The surface covered by this nanobody is a patch of loops and strands on a PemK/MazF family toxin from Campylobacterales, part of a type II toxin-antitoxin system. The patch mixes aromatic and aliphatic side chains with charged groups and accessible backbone. Every structure and binding effect described here is computed by a predictive model, not measured.

Target sequence: MRRGDIYLVDYGKSRNSFEFGKTRPVVIFQTDKLNYAVEEEIYNFFLVIPISTMEDIVTDEFRVKIKARGKLEKDGFAVCNSVCFIHKKYIYEKLAILTDSEIEQIERKFRDVFDM

Starting nanobody: QVQLVESGGGLVQAGGSLRLSCAASGYTSGIYAMGWFRQAPGKEREGVAAMALNGRRILYADSVKGRFTISRDKGKNTVYLQMDSLKPEDTATYYCAAYRYGGDDEDIKHWGQGTQVTVSS

The two are predicted to dock like this:
């Protein structure tokens, strides 16, 4: 599991339901030093960026277009202002990989989100 | 066009065991979990056991914990339900379910036709 991989992730559900949660594609976007630590069983978490197909005019400037590829069957947007923290047990199958250009765009959007 | 085929149902005496199986075939792309639900006459369908196909999450209803075990074949879309210490209250139609990623829409559950399990006292 590497920085720039796209995975299917379970965001959870109401605790009172016998259901898997709503799943969503996400970009793994933490340093590979942390991904290596997960592999070595000394760390259990991922920082991820959700991919959404819904448009949102308010946050549009913080989004990066991601075209369908591999097992990612629909175009969407990496929502860079919605970074979240996920335990490895909720990460399911690999869907695709980002291009170097998409990674660079996301990096720029992160700088904008944090005023850097 | 996913097809779910259950087998292993039948009549068994209380305290006995049965093993159900479910194989998914056809369009299986996007299926990330499989499991078992049951429905007794006059009751709503309820979850029994489910698992992510990568093995990372397994769910059991409280009423079956310690008695039922869900498992899968590696590399196949086939799940099993080992049912031990069966009680008359376990009598129901058992349905295989498959969970498919839905994108923007809610995730989709697909259902098999069901197999009858009857536990006599």
């Amino acid at each position: 599991m590497r920085r720039g991989d796209i995975y299917l992730v379970d965001y959870g559900k109401s605790r009172n339901s016998f259901e898997f949660g709503k799943t969503r594609p996400v970009v793994i976007f933490q340093t590979d030093k942390l991904n290596y630590a997960v592999e070595e069983e000394i760390y259990n978490f991922f920082l991820v960026i959700p991919i959404s197909t819904m448009e949102d005019i308010v946050t549009d400037e913080f989004r990066v277009k991601i075209k369908a590829r591999g097992k990612l069957e629909k175009d969407g947007f990496a929502v860079c202002n919605s970074v979240c923290f996920i335990h490895k047990k909720y990460i399911y199958e690999k869907l695709a990989i980002l291009t170097d250009s998409e990674i660079e765009q996301i990096e720029r959007k992160f700088r904008d989100v944090f005023d850097m | 066009q996913v097809q779910l085929v259950e087998s292993g149902g039948g009549l068994v005496q209380a305290g006995g065991s049965l093993r159900l199986s479910c194989a998914a075939s056809g369009y299986t792309s996007g299926i990330y979990a499989m499991g078992w639900f049951r429905q007794a006459p006059g009751k709503e369908r309820e979850g029994v056991a489910a698992m992510a196909l990568n093995g990372r999450r397994i769910l059991y209803a409280d009423s079956v914990k310690g008695r039922f075990t869900i498992s899968r074949d590696k590399g196949k879309n086939t799940v099993y339900l080992q049912m031990d210490s069966l009680k008359p209250e376990d009598t129901a139609t058992y349905y295989c379910a498959a969970y498919r990623y839905g994108g923007d829409d809610e995730d989709i559950k697909h259902w098999g036709q069901g197999t009858q399990v009857t536990v006599s006292s």

Residues are numbered sequentially along each chain, not by an antibody scheme. At the start, binder Y32, A33, A50, R57, L59 and Y99 surround target F20. CDR2 also meets target K88 through Y92, while CDR3 makes polar contacts with target E19, K22, T23 and T53. Each candidate is built on the best design so far and compared with it.

What happens with G30F in CDR1 and G103P in CDR3?

Result: The candidate underperforms in silico. Binder G30 only grazes target E93, while the backbone of binder G103 hydrogen-bonds to target K22. The variant cannot be placed reliably. Replacing flexible glycines may restrict the loops, but neither substitution can be blamed alone. The starting design stays.

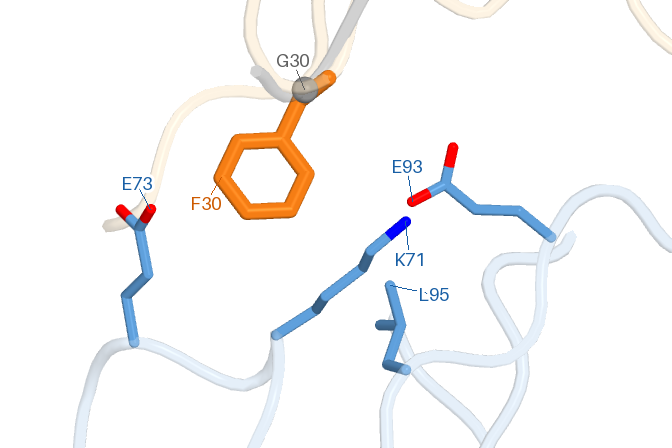
G30F near target K71, E73, E93 and L95, with the old side chain gray, the new one orange and target residues blue. Here and below, any dashes link polar atoms that lie close in one sampled model; the description keeps to bonds found in a majority of the models.

What does R56K do in CDR2?

Result: Predicted affinity falls, so arginine stays. Binder R56 lies against target K89 and hydrogen-bonds to the backbone of target K88 and I91, whereas the lysine variant has no dependable pose. Positive charge alone seems insufficient, perhaps because arginine's broad tip can bridge backbone groups more readily.

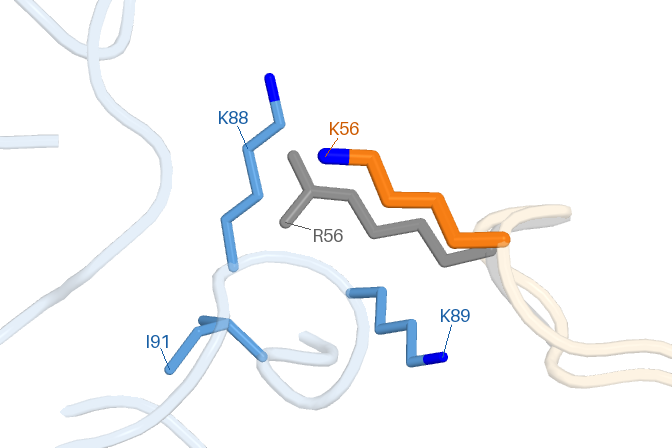
R56K beside target K88, K89 and I91.

How do A33I in CDR1 and D105F in CDR3 fare together?

Result: The pair outperforms the start in silico and is carried forward. Binder I33 keeps alanine's contact with target F20 and also reaches target Y92. Binder position 105 trades a backbone hydrogen bond to target K22 for packing against target P25, I51, T53, L72 and K74. Both substitutions plausibly bury more nonpolar surface, though their shares cannot be separated.

The pose also shifts. Binder Y32 gains a hydrogen bond to the backbone of target G21, binder Y101 reaches target L95, and binder G103 pairs backbone to backbone with target E73. Lost are the bond from binder S29 to target E73 and the packing of binder Y32 and N54 against target F20 and Y92, respectively.

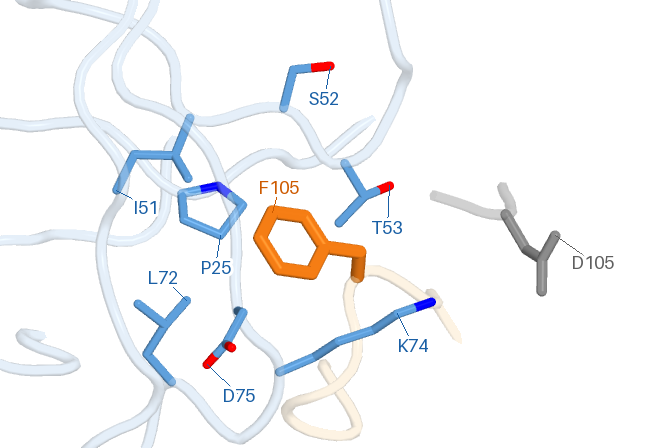
D105F among target P25, I51, T53, L72 and K74, with the old binder laid onto the new pose.

What if D107E lengthens an acidic side chain in CDR3?

Result: The substitution is predicted to be severely damaging and is dropped. Binder D107 rests against target G21 and T23, hydrogen-bonding to the threonine's backbone and side chain. Glutamate gives no trustworthy pose. Since the charge is unchanged, the extra length probably fits this spot poorly.

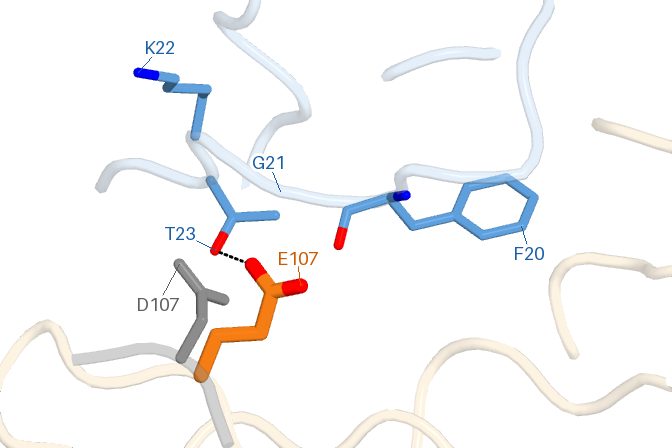
D107E beside target F20, G21, K22 and T23.

What comes of combining R56V in CDR2 with F105I in CDR3?

Result: Predicted affinity falls steeply, and neither is kept. Binder R56 now only brushes target M1, K88, K89 and I91, while binder F105 covers the patch around target I51 and L72. The variant's placement is uncertain. Shorter, branched side chains may lack the reach needed at either site.

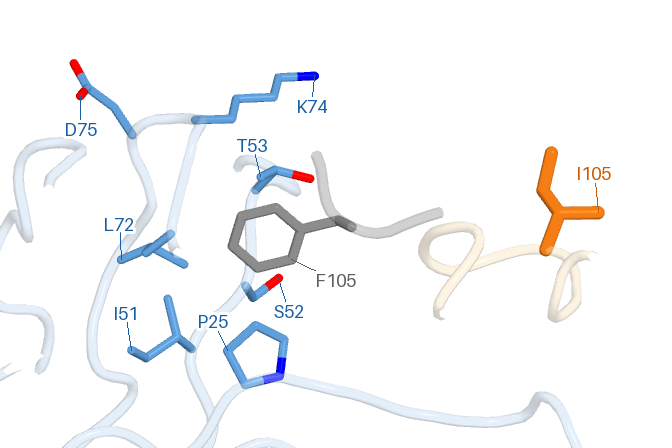
F105I near target P25, I51, T53 and L72, overlaid on the earlier pose.

How does CDR3 respond to Y99R with F105W?

Result: This candidate underperforms by a wide margin in silico and is set aside. Binder Y99 ordinarily leans on target F20, and binder F105 on the target I51 patch, but no reliable arrangement emerges with the replacements. Arginine may sacrifice aromatic packing, tryptophan may be too bulky, or both.

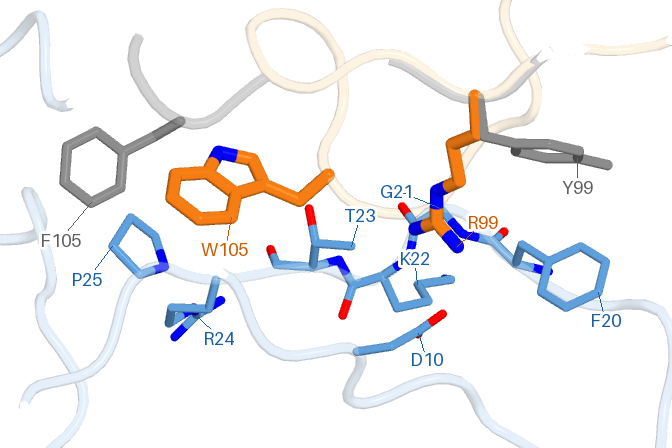
F105W and Y99R on the earlier pose, with target D10 and F20 through P25.

What is the effect of G102L in CDR3?

Result: Predicted affinity rises, and L102 joins the best design so far. Glycine and leucine alike make only glancing contact with target E73, so the contacts do not explain the gain. Leucine might limit the loop's flexibility in a useful way.

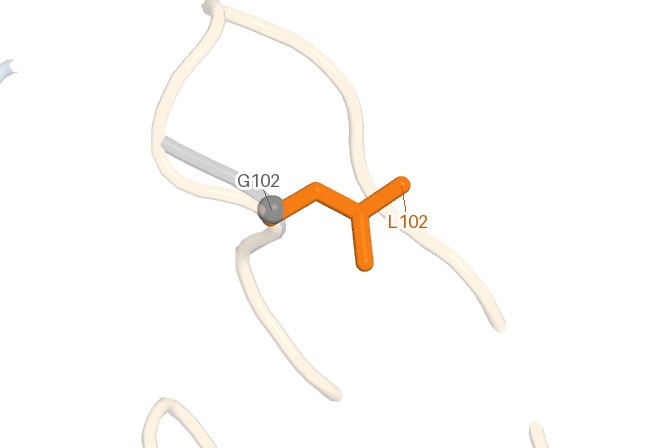
G102L, with no target residue close enough to be drawn.

What follows from L59Q in CDR2 plus F105Y in CDR3?

Result: The pair is predicted to be tolerated, with essentially no change, and is not adopted. Binder Q59 keeps leucine's contact with target F18 and replaces packing against target S17 with a hydrogen bond to its backbone. Binder Y105 retains phenylalanine's contacts and adds a bond to the backbone of target K74. The new bonds may merely repay the cost of taking polar groups out of water, or the two effects may cancel.

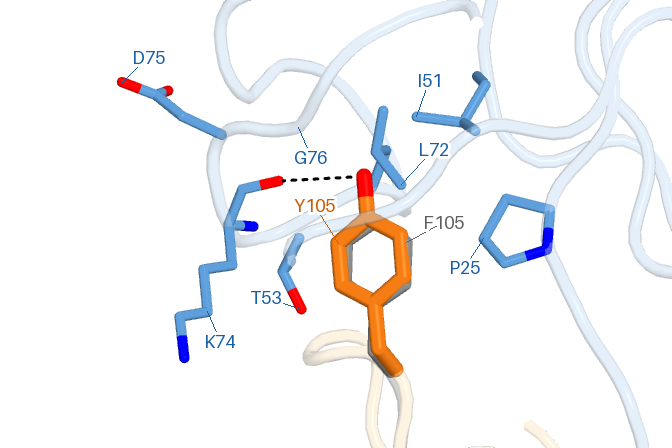
F105Y among target P25, I51, T53, L72 and K74.

What about I33V in CDR1 alongside L59D in CDR2?

Result: The combination underperforms in silico and is discarded. Binder V33 still touches target F20 and Y92, while binder D59 keeps target F18 but loses target S17. A charge beside an aromatic ring may be costly, although the smaller valine could also contribute.

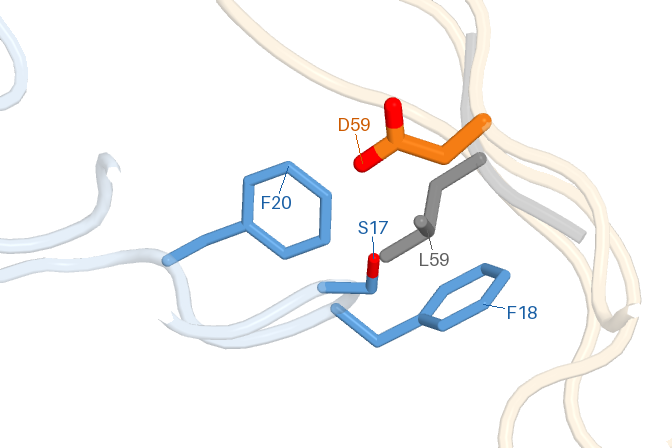
L59D beside target S17, F18 and F20.

What happens when CDR1 takes both Y32I and I33S?

Result: Predicted affinity falls sharply, so neither is retained. Binder Y32 lies against target L8, T23 and Y92 and bonds to the backbone of target G21, while binder I33 touches target F20 and Y92. The variant has no credible pose. Losing the tyrosine, the nonpolar bulk next to it, or both could account for this.

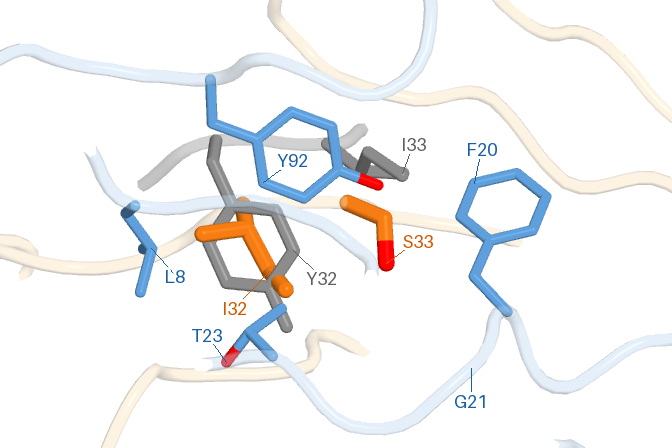
Y32I and I33S with target L8, F20, G21, T23 and Y92.

How does N54V in CDR2 fare?

Result: It is predicted to be highly damaging, and asparagine remains. Binder N54 hydrogen-bonds to the backbone of target I91. Valine's side chain cannot make such a bond, which may be why the variant cannot be positioned with confidence.

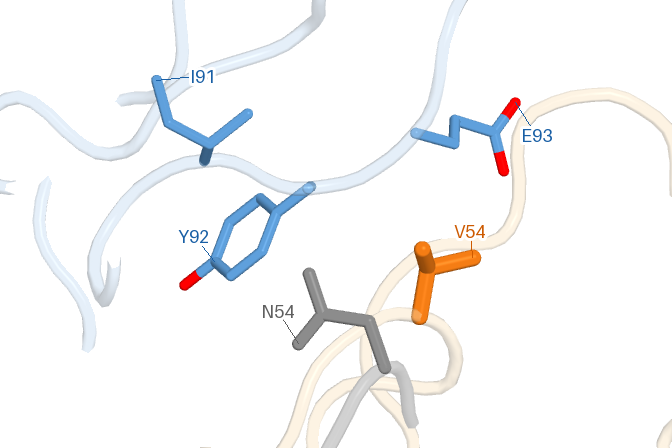
N54V near target I91, Y92 and E93.

What if R56W puts an aromatic ring into CDR2?

Result: The candidate greatly underperforms in silico and is rejected. Binder R56 only skims target M1, K88, K89 and I91, yet tryptophan leaves the pose unresolved. Such light contacts hardly explain the loss, but together with the lysine result it suggests a preference for arginine's particular shape and bonding ability.

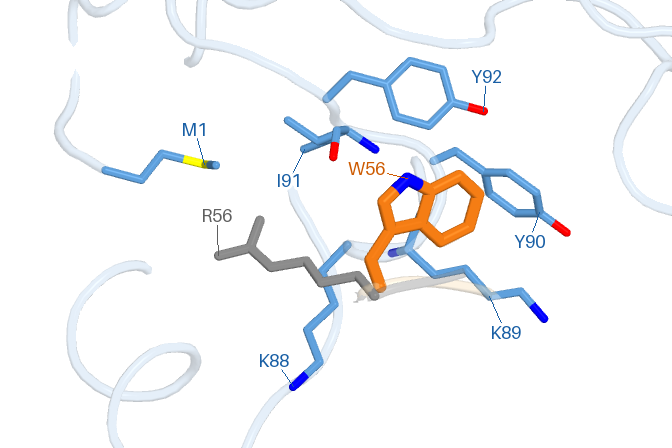
R56W on the earlier pose, near target M1 and K88 through Y92.

What do Y99K and F105D do together in CDR3?

Result: Predicted affinity falls a long way, and both rings are kept. Binder Y99 contacts target F20, and binder F105 the largely nonpolar patch of target P25, I51 and L72. No dependable pose remains with the replacements. Charged groups probably suit these surfaces poorly, though the individual effects are unknown.

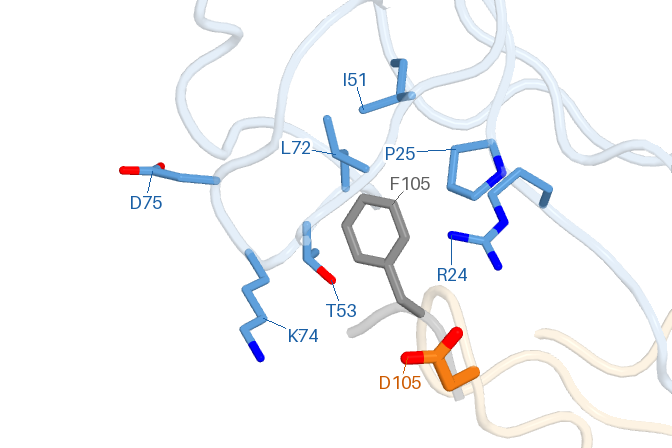
F105D near target P25, I51, T53, L72 and K74, shown on the earlier pose.

How does A52D affect CDR2?

Result: The substitution is predicted to be strongly damaging and is left out. Binder A52 sits against target Y92, whereas the aspartate variant has no reliable placement. A larger, charged group may be hard to accommodate where a methyl meets the ring.

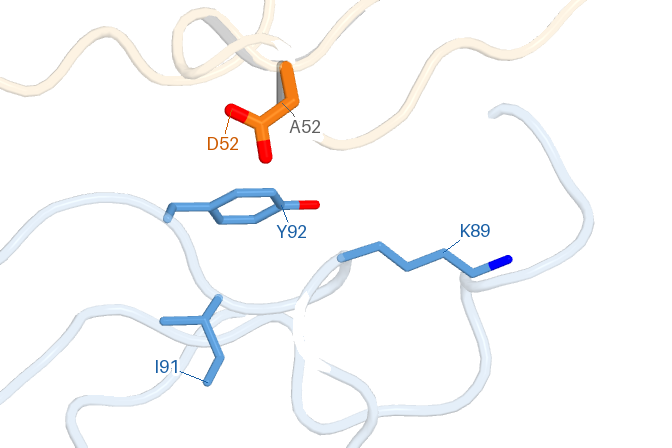
A52D with target K89, I91 and Y92, overlaid on the earlier pose.

What does G30N bring to CDR1?

Result: It underperforms heavily in silico, so glycine stays. Binder G30 grazes target E93, and asparagine only brushes target K71 and E93. These contacts leave the loss unexplained. The loop may need a backbone shape that favors glycine, which would also fit the earlier candidate containing G30F.

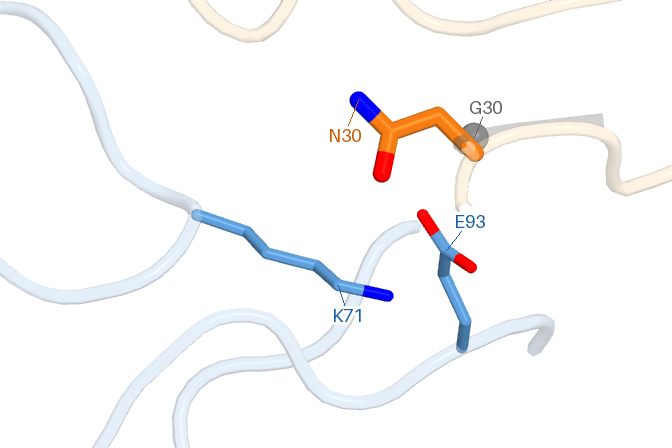
G30N near target K71 and E93.

What if D107S places a small, neutral side chain in CDR3?

Result: The substitution is predicted to be advantageous and is carried forward. Like aspartate, binder S107 touches target G21 and hydrogen-bonds to target T23. Elsewhere, binder Y32 and Y99 gain bonds to the backbone of target F20 and F18, respectively, and binder L59 reaches target N16. Given the glutamate result, a compact polar group may let the neighbors settle more closely, with no need for a negative charge.

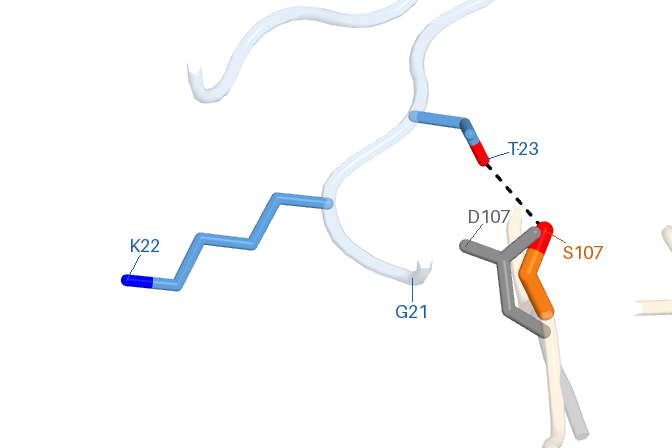
D107S beside target G21, K22 and T23.

What is the effect of Y32D in CDR1?

Result: Predicted affinity falls drastically, and tyrosine is retained. Binder Y32 spans target L8, T23 and Y92 while bonding to the backbone of target F20. Aspartate yields no trustworthy pose, probably because it offers neither the ring's surface nor its reach.

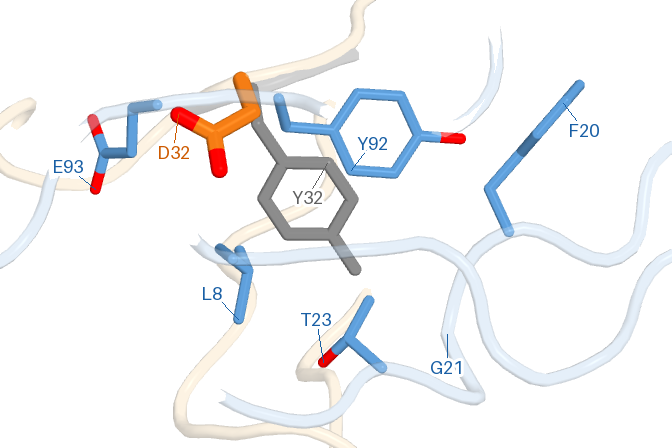
Y32D on the earlier pose, with target L8, F20, T23 and Y92.

How does N54V in CDR2 behave now that binder S107 is present?

Result: Again it underperforms severely in silico and is dropped. Binder N54 now hydrogen-bonds to the backbone of both target I91 and Y92, and valine once more leaves the placement uncertain. The same loss in two settings supports a need for a polar side chain here.

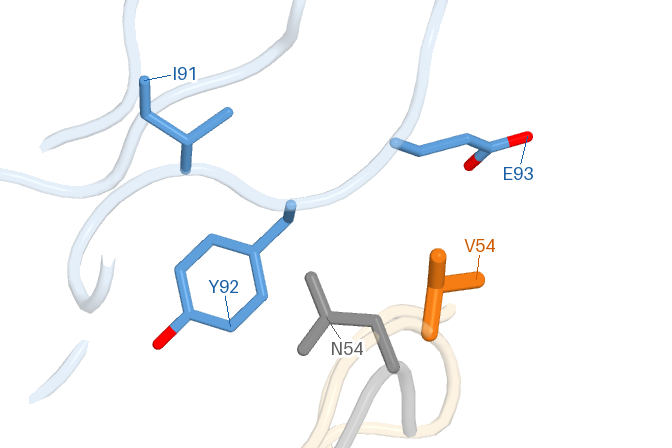
N54V beside target I91, Y92 and E93.

The best design overall carries A33I, G102L, D105F and D107S. It far outperforms the start in silico, and its interface is predicted with confidence.

Final nanobody: QVQLVESGGGLVQAGGSLRLSCAASGYTSGIYIMGWFRQAPGKEREGVAAMALNGRRILYADSVKGRFTISRDKGKNTVYLQMDSLKPEDTATYYCAAYRYLGDFESIKHWGQGTQVTVSS

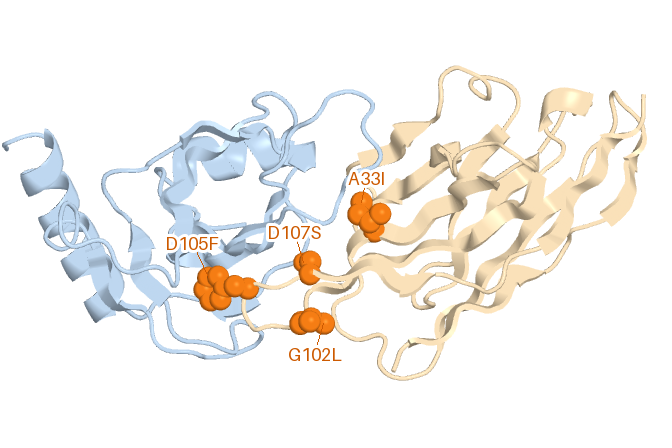
The whole final complex, with the target pale blue, the binder pale orange and side chains that differ from the start as orange spheres.

What does this target want from a binder?

The predictions favor nonpolar and aromatic cover over target F18, F20 and Y92. On the binder, that means tyrosine at 32 and small alanine at 52, with I33, L59 and Y99 supported only by paired substitutions. The patch formed by target P25, I51, T53, L72 and K74 appears to suit phenylalanine or tyrosine at binder 105, although that position never changes alone.

Around this packing, the predictions favor specific polar partners: binder N54 and R56 for the backbone around target I91, and a short serine at binder 107 for target T23. Glycine at binder 30 and leucine at binder 102 are preferred for reasons the contacts do not reveal. Binder F37, A50, Y101 and R57, which forms a salt bridge with target D10, also line the interface but are untested.

The changes to avoid, by these predictions, are acidic side chains at binder 32 or 52, glutamate at 107, asparagine at 30, loss of the polar group at 54, and replacement of arginine at 56, even by lysine.